Designing a nanobody against a bacterial polyvalent protein associated domain

The target is a bacterial protein annotated as containing a large polyvalent protein associated domain, and the sequence used here may be just one domain of it. The binder is a nanobody (VHH) of 119 residues.

Target sequence: MKDERGLYYHPFPQNTHVRMYVRETGEGTCFRLWNSDDPNLWEEHGWVSYDAIRQASAMYKGEGFNPNEAYDIEVARELLRKTS

Starting nanobody: EVQLQESGGGLVQAGGSLRLSCAASGRTSILNIAGWFRQAPGKEREFVAEILLGNDKTYYADSVKGRFTISRDNAKNTVYLQMNSLKPEDTAVYYCAANRLLIGPYDYWGQGTQVTVSS

This is the structural model for those sequences.
Amino acid sequence: MKDERGLYYHPFPQNTHVRMYVRETGEGTCFRLWNSDDPNLWEEHGWVSYDAIRQASAMYKGEGFNPNEAYDIEVARELLRKTS
Amino acid sequence: EVQLQESGGGLVQAGGSLRLSCAASGRTSILNIAGWFRQAPGKEREFVAEILLGNDKTYYADSVKGRFTISRDNAKNTVYLQMNSLKPEDTAVYYCAANRLLIGPYDYWGQGTQVTVSS
Repeated sequence: MKDERGLYYHPFPQNTHVRMYVRETGEGTCFRLWNSDDPNLWEEHGWVSYDAIRQASAMYKGEGFNPNEAYDIEVARELLRKTS
Repeated sequence: EVQLQESGGGLVQAGGSLRLSCAASGRTSILNIAGWFRQAPGKEREFVAEILLGNDKTYYADSVKGRFTISRDNAKNTVYLQMNSLKPEDTAVYYCAANRLLIGPYDYWGQGTQVTVSS
């Protein structure tokens, strides 16, 4: 999907108030979270590279939420491929 | 802009049960994840359980799986931790936490509630 902020997918398909925006940069694929109920989130937080997401995921010892479940690199790459 | 307050702690005998509550107030619709952590004296704070507020998917530390259940009541902006089959090693201060992001440190923390499990 696409809007004035760019390409995005829904990390929680039943909650369309939350969007995960994606773009390709010199640092690779990057992600940025948006929430219609939190108008300041976009302004307060910037783009995060997939490498940063992977590093954060590696610090989890198999407990708790694995960031790769919401920061879906395969969905992001497919979105970027389809529209580039 | 979000405040979290735990309740339901106390003294219980081993094998007993407690239910902790975490009431959220303020702009709670900005939250995407909530969870429970605990800290025993002289130990580091450790993960207990968490719930993704977008799809209600839950996660547990191995030490509590099968004994503890995290849940929420969206209408009351409240997250619960049902603790069954309590052991003395579950004795700790339990903290509710929540976050606007899905990664990185939790931004919002309660003040904690003491759970003491006697043998």

The site spans helices, strands and loops. It offers acidic residues (Asp37, Asp38, Glu44, Glu63, Glu69) alongside aromatic and aliphatic ones (Phe12, Leu33, Leu41, Phe65, Tyr71). Numbering runs sequentially along each chain and follows no antibody scheme.

Every structure and every change in binding below is a computational prediction, unconfirmed by measurement. Mutations are always in the nanobody, and each design is built on and compared with the current lead, initially the starting sequence.

1. Within the nanobody, Arg100Met sharply decreases predicted affinity. In CDR3, Arg100 forms salt bridges with the target's Asp38 and Glu44, hydrogen-bonds to its His45 and rests against its Leu41. Methionine keeps a long, flexible chain but has no charge, and the variant cannot be placed reliably on the target. The positive tip probably anchors the loop to this acidic patch.

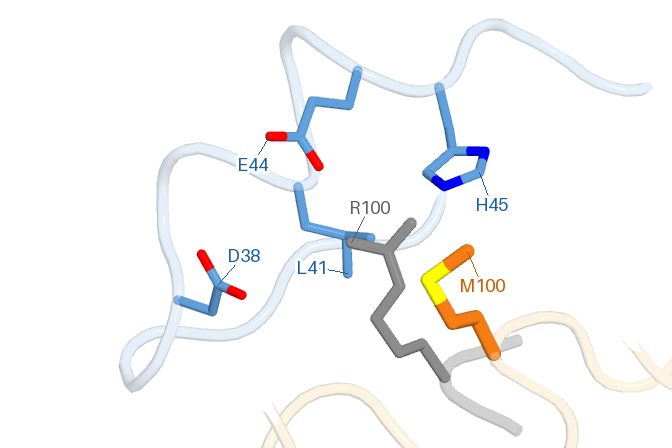
Arg100Met by the target's Asp38, Leu41, Glu44 and His45, with the old side chain gray, the new one orange and target residues blue. In every panel, a dashed line is a polar contact in that particular model; a bond that most other predictions lack is treated as absent in the text.

2. Once Ile30Leu + Leu52Val + Arg100Ser + Ile103Asn is made, the modelled interaction is severely undermined. No dependable pose emerges. Losing the arginine could be enough, but the design also puts a polar asparagine where Ile103 meets the target's Ile53, Ala56, Pro67 and Tyr71, and alters hydrophobic contacts in CDR1 and CDR2.

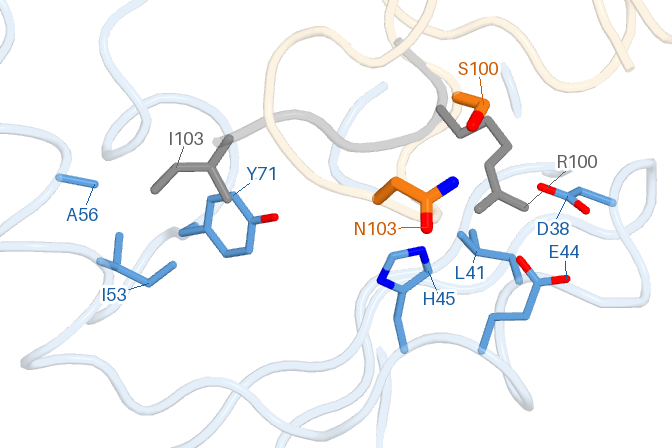
Arg100Ser and Ile103Asn laid onto the lead's pose, near the target's Asp38, Glu44, Ile53 and Tyr71.

3. Swapped into the current lead, Arg27Thr + Asn55Asp + Tyr59Phe + Arg100Phe greatly impairs predicted binding. Phenylalanine can reproduce neither the salt bridges of Arg100 nor the hydrogen bond from CDR2's Tyr59 to the target's Glu69. The design also becomes more negative, which plausibly suits an acidic site poorly, and its placement is uncertain.

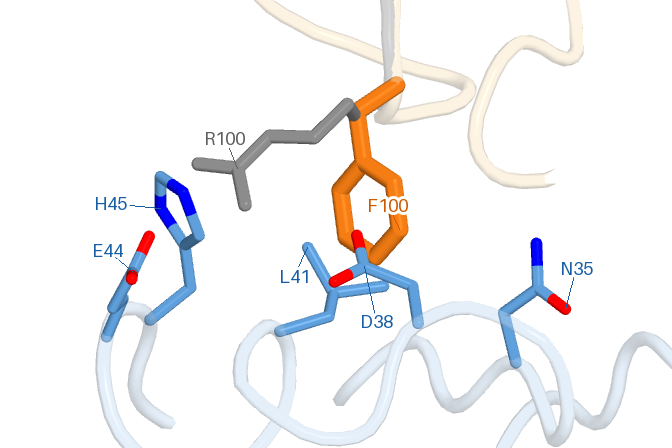
Arg100Phe laid onto the lead's pose, among the target's Asn35, Asp38, Leu41, Glu44 and His45.

4. The Ser29Trp + Ile33Arg + Tyr59Trp + Leu101Pro variant is one to drop, with far weaker computed binding. Bulky tryptophans replace Ser29, beside the target's Asp37, and Tyr59, which lies against the target's Gly64 and Phe65. Proline may also distort CDR3 next to Arg100. Without a trustworthy pose, these possibilities cannot be separated.

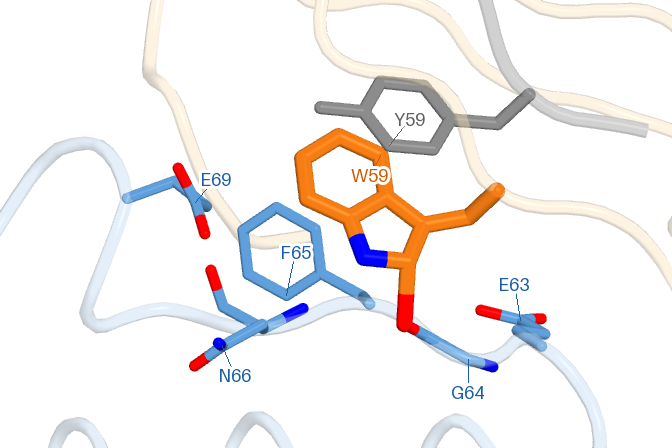
Tyr59Trp beside the target's Glu63, Gly64, Phe65, Asn66 and Glu69.

5. Binding is modelled for Ile30Val + Asn32Gly + Tyr59His + Leu102Gly, which hurts it badly. The pose is unresolved. Glycine removes the CDR3 side chain that nestles among the target's Phe12, Leu33 and Tyr71, a likely cost. Histidine at 59 can still form hydrogen bonds, but may be too short to reach the target's Glu69.

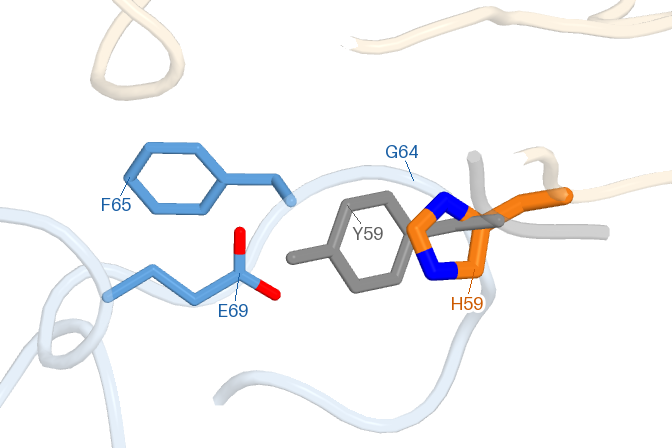
Tyr59His with the target's Gly64, Phe65 and Glu69.

6. The likely effect of Ile30Gly + Leu52Ile + Leu102Ile + Gly104Trp is that binding gets weaker. Isoleucine is as hydrophobic as leucine but branches nearer the backbone, which may fit less well around the target's Phe12. Meanwhile, position 30 loses its side chain and a tryptophan arrives near the target's Tyr60. No clear pose shows which matters.

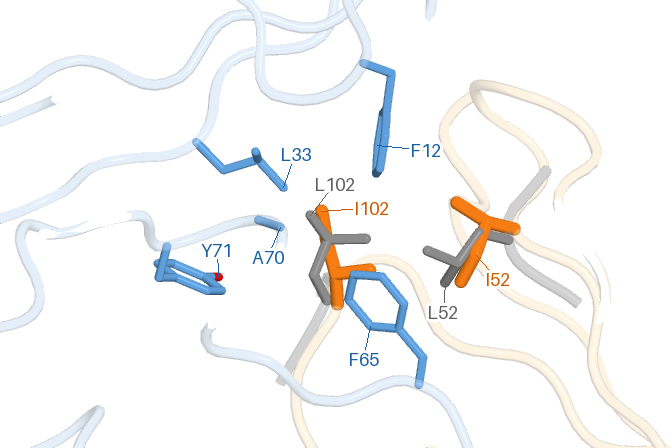
Leu102Ile and Leu52Ile near the target's Phe12, Leu33, Phe65 and Tyr71.

7. Within CDR2, Leu52Ser decreases predicted affinity. Leu52 sits against the rings of the target's Phe12 and Phe65, and with serine there the model no longer settles on a binding mode. A small polar residue presumably leaves that aromatic surface poorly covered.

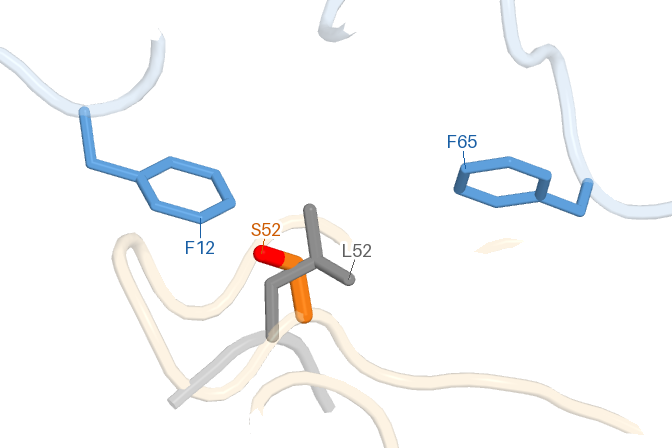
Leu52Ser with the target's Phe12 and Phe65.

8. Once Gly54Leu + Tyr59Arg is made, the predicted interaction is heavily undermined. Arginine might pair with the target's Glu69, but it gives up the tyrosine ring lying along the target's Gly64 and Phe65. Leucine adds bulk where Gly54 only skims the target's Phe12 and Asn15. Either could be responsible, and no reliable pose is available to decide.

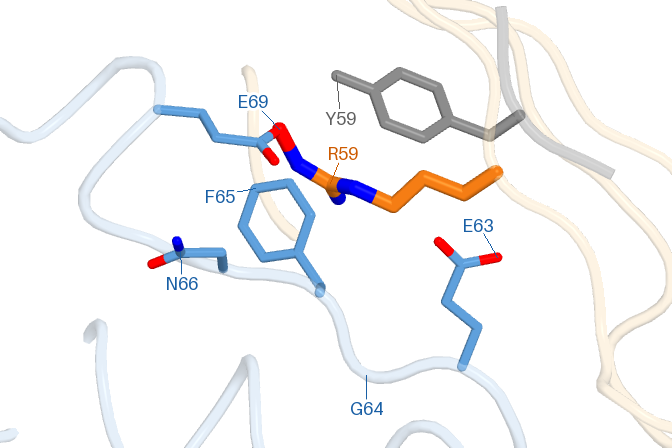
Tyr59Arg beside the target's Glu63, Gly64, Phe65, Asn66 and Glu69.

9. Swapped into the current lead, Ile30Ser + Leu52Ile + Leu101Asp + Ile103Leu strongly impairs computed binding. Leu101 touches the target's Leu41 and His45, so aspartate brings a negative charge close to the acidic patch that holds Arg100. Repulsion is plausible, though the pose is uncertain and the other mutations may contribute.

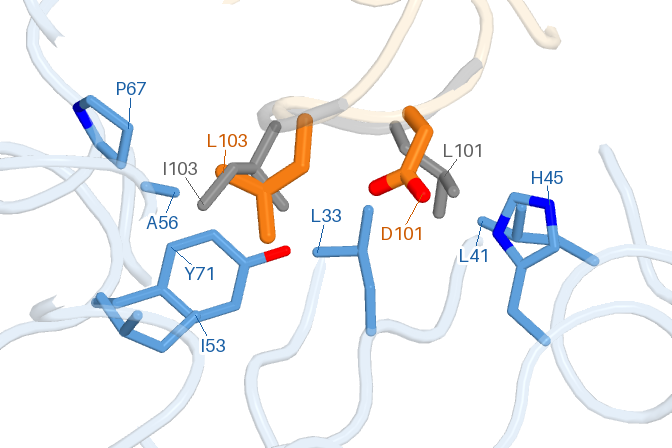
Ile103Leu and Leu101Asp near the target's Leu41, His45, Ile53, Pro67 and Tyr71.

10. The Leu52Val + Leu101Phe + Leu102Phe + Ile103Leu variant is set aside, since it is expected to bind worse. Every position stays hydrophobic, yet no convincing pose results. Valine shortens the reach toward the target's Phe12 and Phe65, while the new rings may crowd CDR3. Shape appears to matter as well as hydrophobicity.

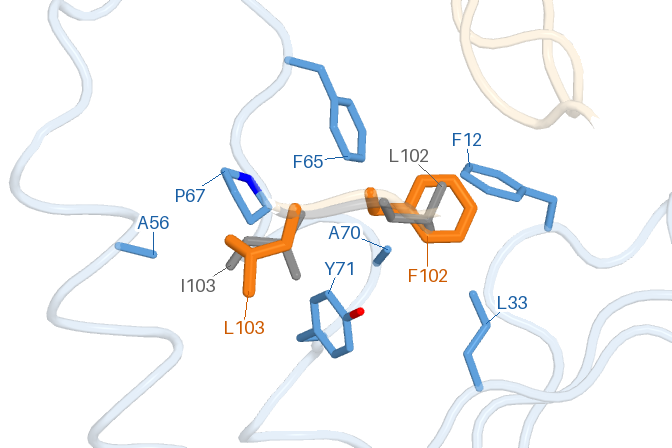
Leu102Phe and Ile103Leu among the target's Phe12, Leu33, Phe65, Pro67 and Tyr71.

11. Binding is modelled for Asn32Leu + Gly54Val, which helps it. Val54 now presses against the target's Phe12 and Asn15, while Leu32 in CDR1, like the asparagine before it, only grazes the target's Val18, Leu33 and Asn35. Elsewhere, Leu102 reaches the target's Phe65 and framework Asp62 gains a backbone hydrogen bond to its Glu63, although Glu50 and Leu52 lose some packing. Valine filling a gap is the most visible explanation, but neither mutation is tested alone. Both carry forward in the new lead.

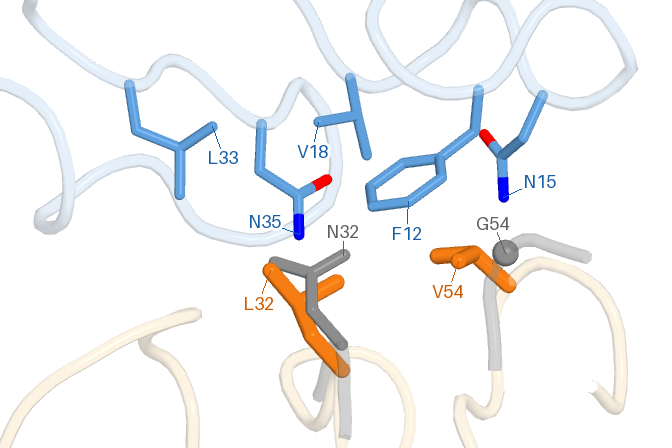
Gly54Val and Asn32Leu with the target's Phe12, Asn15, Val18, Leu33 and Asn35.

12. The likely effect of Val54Trp is that binding gets weaker. Tryptophan meets the same target residues, Phe12 and Asn15, and Arg100 and Leu101 even regain packing against the target's Leu41. The contacts do not explain the loss, though the large ring may fit less comfortably than valine.

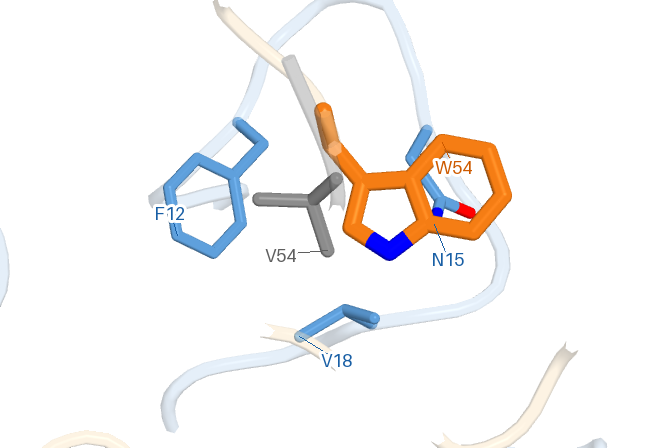
Val54Trp with the target's Phe12, Asn15 and Val18.

13. Within the nanobody, Glu50Val + Arg100Asn + Leu101Phe + Leu102Phe decreases predicted affinity by a wide margin. Valine cannot make the hydrogen bond from CDR2's Glu50 to the backbone of the target's Phe65, and neutral asparagine cannot form the arginine's salt bridges. As with every other replacement of Arg100, the model finds no secure placement.

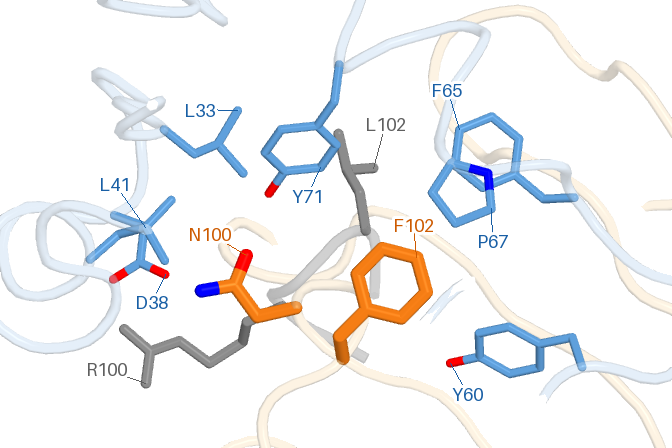
Leu102Phe and Arg100Asn laid onto the lead's pose, near the target's Leu33, Asp38, Leu41, Phe65 and Tyr71.

14. Once Glu50Ala + Val54Ile + Leu101Ala + Ile103Thr is made, the computed interaction is greatly undermined. The Glu50 hydrogen bond is removed again, and threonine offers a smaller, more polar surface to the target's Pro67 and Tyr71. Both are reasonable suspects, but the pose is too uncertain to assign blame.

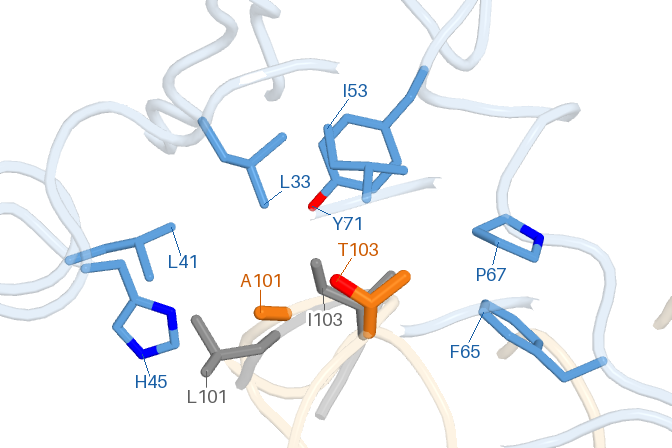
Ile103Thr and Leu101Ala near the target's Leu41, His45, Pro67 and Tyr71.

15. Swapped into the current lead, Val54Ile + Tyr59Glu severely impairs predicted binding. Isoleucine adds just one carbon beside the target's Phe12. Glutamate is the more drastic change, replacing a hydrogen-bond donor to the target's Glu69 with a like charge. That seems the likelier cause, although it is not isolated and no firm pose emerges.

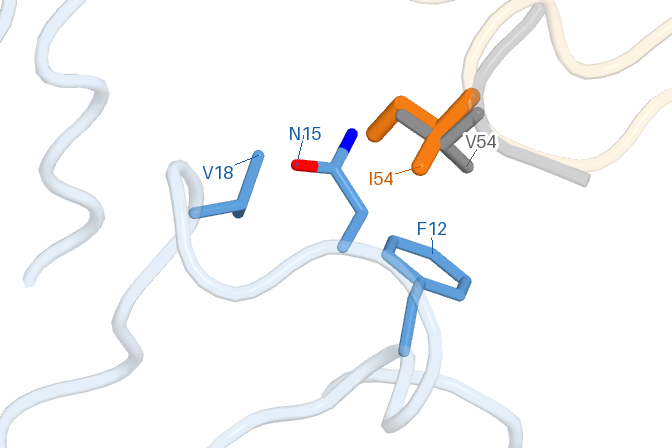
Val54Ile with the target's Phe12, Asn15 and Val18.

16. The Leu101Gly variant is a keeper, predicted to bind the target better. In the current lead, Leu101 only brushes the target's Leu41 and His45, so little is given up. Glycine makes faint contact with the target's Leu33 and His45, and Leu102 slips away from its Phe65. These contacts do not account for the gain, which might reflect a more relaxed CDR3 backbone. Gly101 joins the lead.

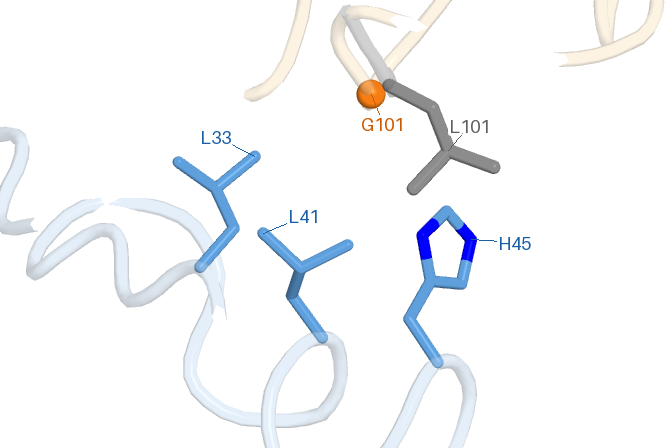
Leu101Gly with the target's Leu33, Leu41 and His45.

17. Binding is modelled for Leu102Ala, which hurts it greatly. Alanine's methyl group probably cannot fill the space that Leu102 occupies among the target's Phe12, Leu33 and Tyr71, and the nanobody loses its well-defined placement. Unlike its neighbor at 101, this side chain looks central to the interface.

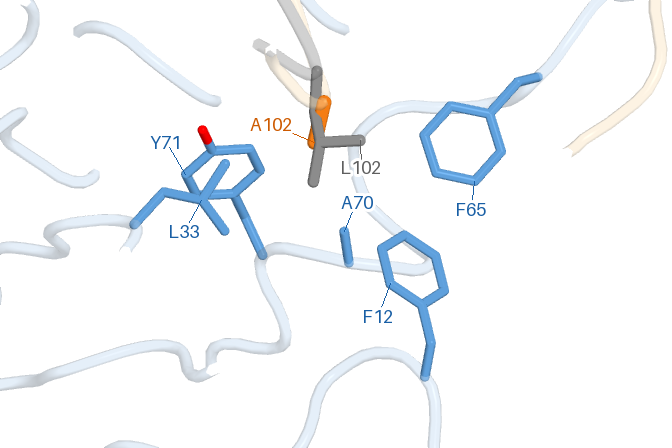
Leu102Ala among the target's Phe12, Leu33, Phe65, Ala70 and Tyr71.

18. The likely effect of Ile30Gly + Asn99Lys + Gly101Leu + Tyr106Phe is that binding gets stronger. Where Ile30 leaned on the target's Asp38, Gly30 makes a backbone hydrogen bond to its Asn35, and Ser29 trades packing for a hydrogen bond to the backbone of the target's Asp37. The restored Leu101 sits properly against the target's Leu41 and His45, and Arg100 regains Leu41 too. Lys99 and Phe106 make no lasting target contact, though lysine's charge may suit the acidic site. Ile30Gly also appears in the weaker design 6, so context matters and credit belongs to the set. All four carry forward.

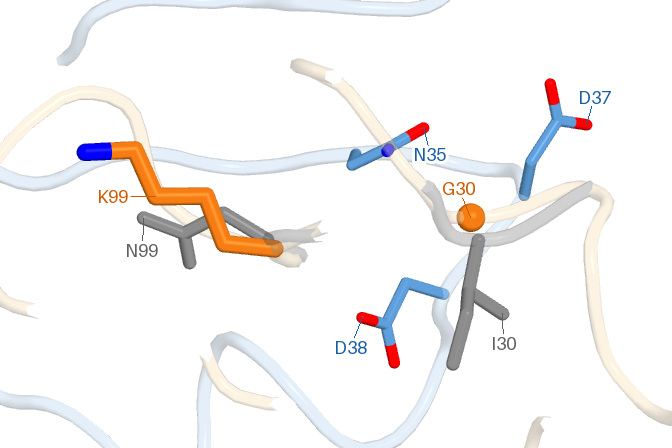
Ile30Gly and Asn99Lys near the target's Asn35, Asp37 and Asp38.

19. Within the nanobody, Gly30Ile + Val54Gly + Leu101Gly + Ile103Leu decreases predicted affinity. CDR1 loses its hydrogen bonds to the target's Asn35 and Asp37, Gly54 hardly reaches the target's Phe12 and Asn15, and Gly101 gives up its Leu41. Leu103 adds contact with the target's Ile53 while keeping Pro67 and Tyr71, but this and a few other packing gains apparently do not compensate. The lead stays unchanged.

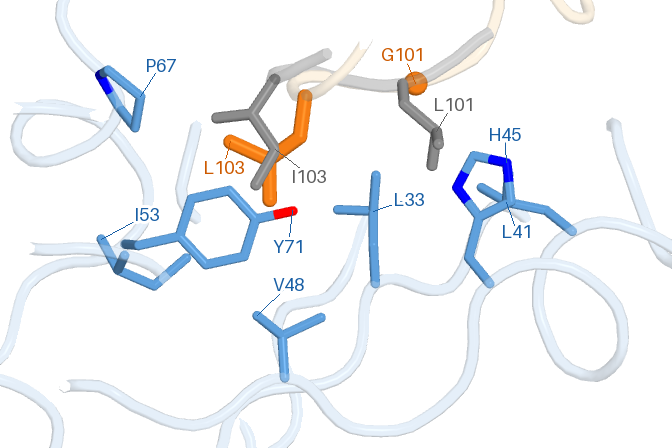
Ile103Leu and Leu101Gly near the target's Leu33, Leu41, His45, Ile53, Pro67 and Tyr71.

The best overall is design 18, which differs from the start by Ile30Gly + Asn32Leu + Gly54Val + Asn99Lys + Tyr106Phe. Its modelled interface is confident, and it is predicted to bind far better than the starting nanobody.

Final sequence: EVQLQESGGGLVQAGGSLRLSCAASGRTSGLLIAGWFRQAPGKEREFVAEILLVNDKTYYADSVKGRFTISRDNAKNTVYLQMNSLKPEDTAVYYCAAKRLLIGPFDYWGQGTQVTVSS

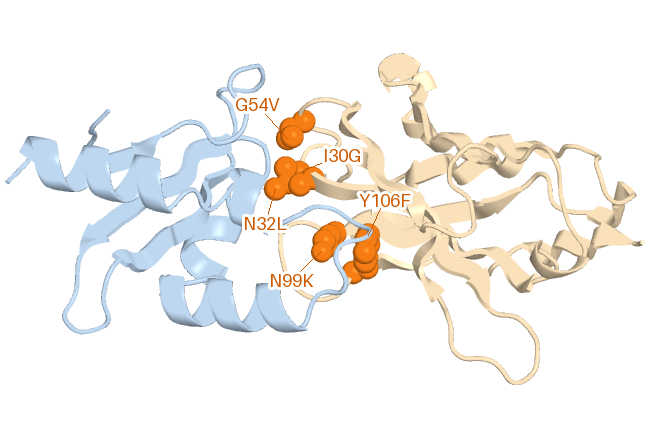
The whole final complex, with the target pale blue, the nanobody pale orange and side chains that differ from the start as orange spheres.

So what does this target want? The predictions favor a positive Arg100 facing the target's Asp38 and Glu44, with Leu102 and Leu52 covering the hydrophobic surface around its Phe12 and Phe65. Single mutations support each of these. They also favor a compact valine at 54 over tryptophan. Position 101 depends on context, with glycine preferred in one lead and leucine present in the best design.

On evidence from combined mutations only, the predictions favor keeping Tyr59 for the target's Glu69, Glu50 for the backbone of its Phe65, and a hydrophobic Ile103 against its Pro67 and Tyr71. Small residues at 29 and 30 appear to let CDR1 hydrogen-bond to the target's Asp37 and Asn35. Lys57, salt-bridged to the target's Glu69, and framework Phe47, against its Glu63 and Gly64, also contribute contacts but are never varied.

The changes to avoid, as modelled, are neutralizing Arg100, shrinking Leu52 or Leu102, overfilling position 54 and, more tentatively, adding negative charge near the target's acidic residues.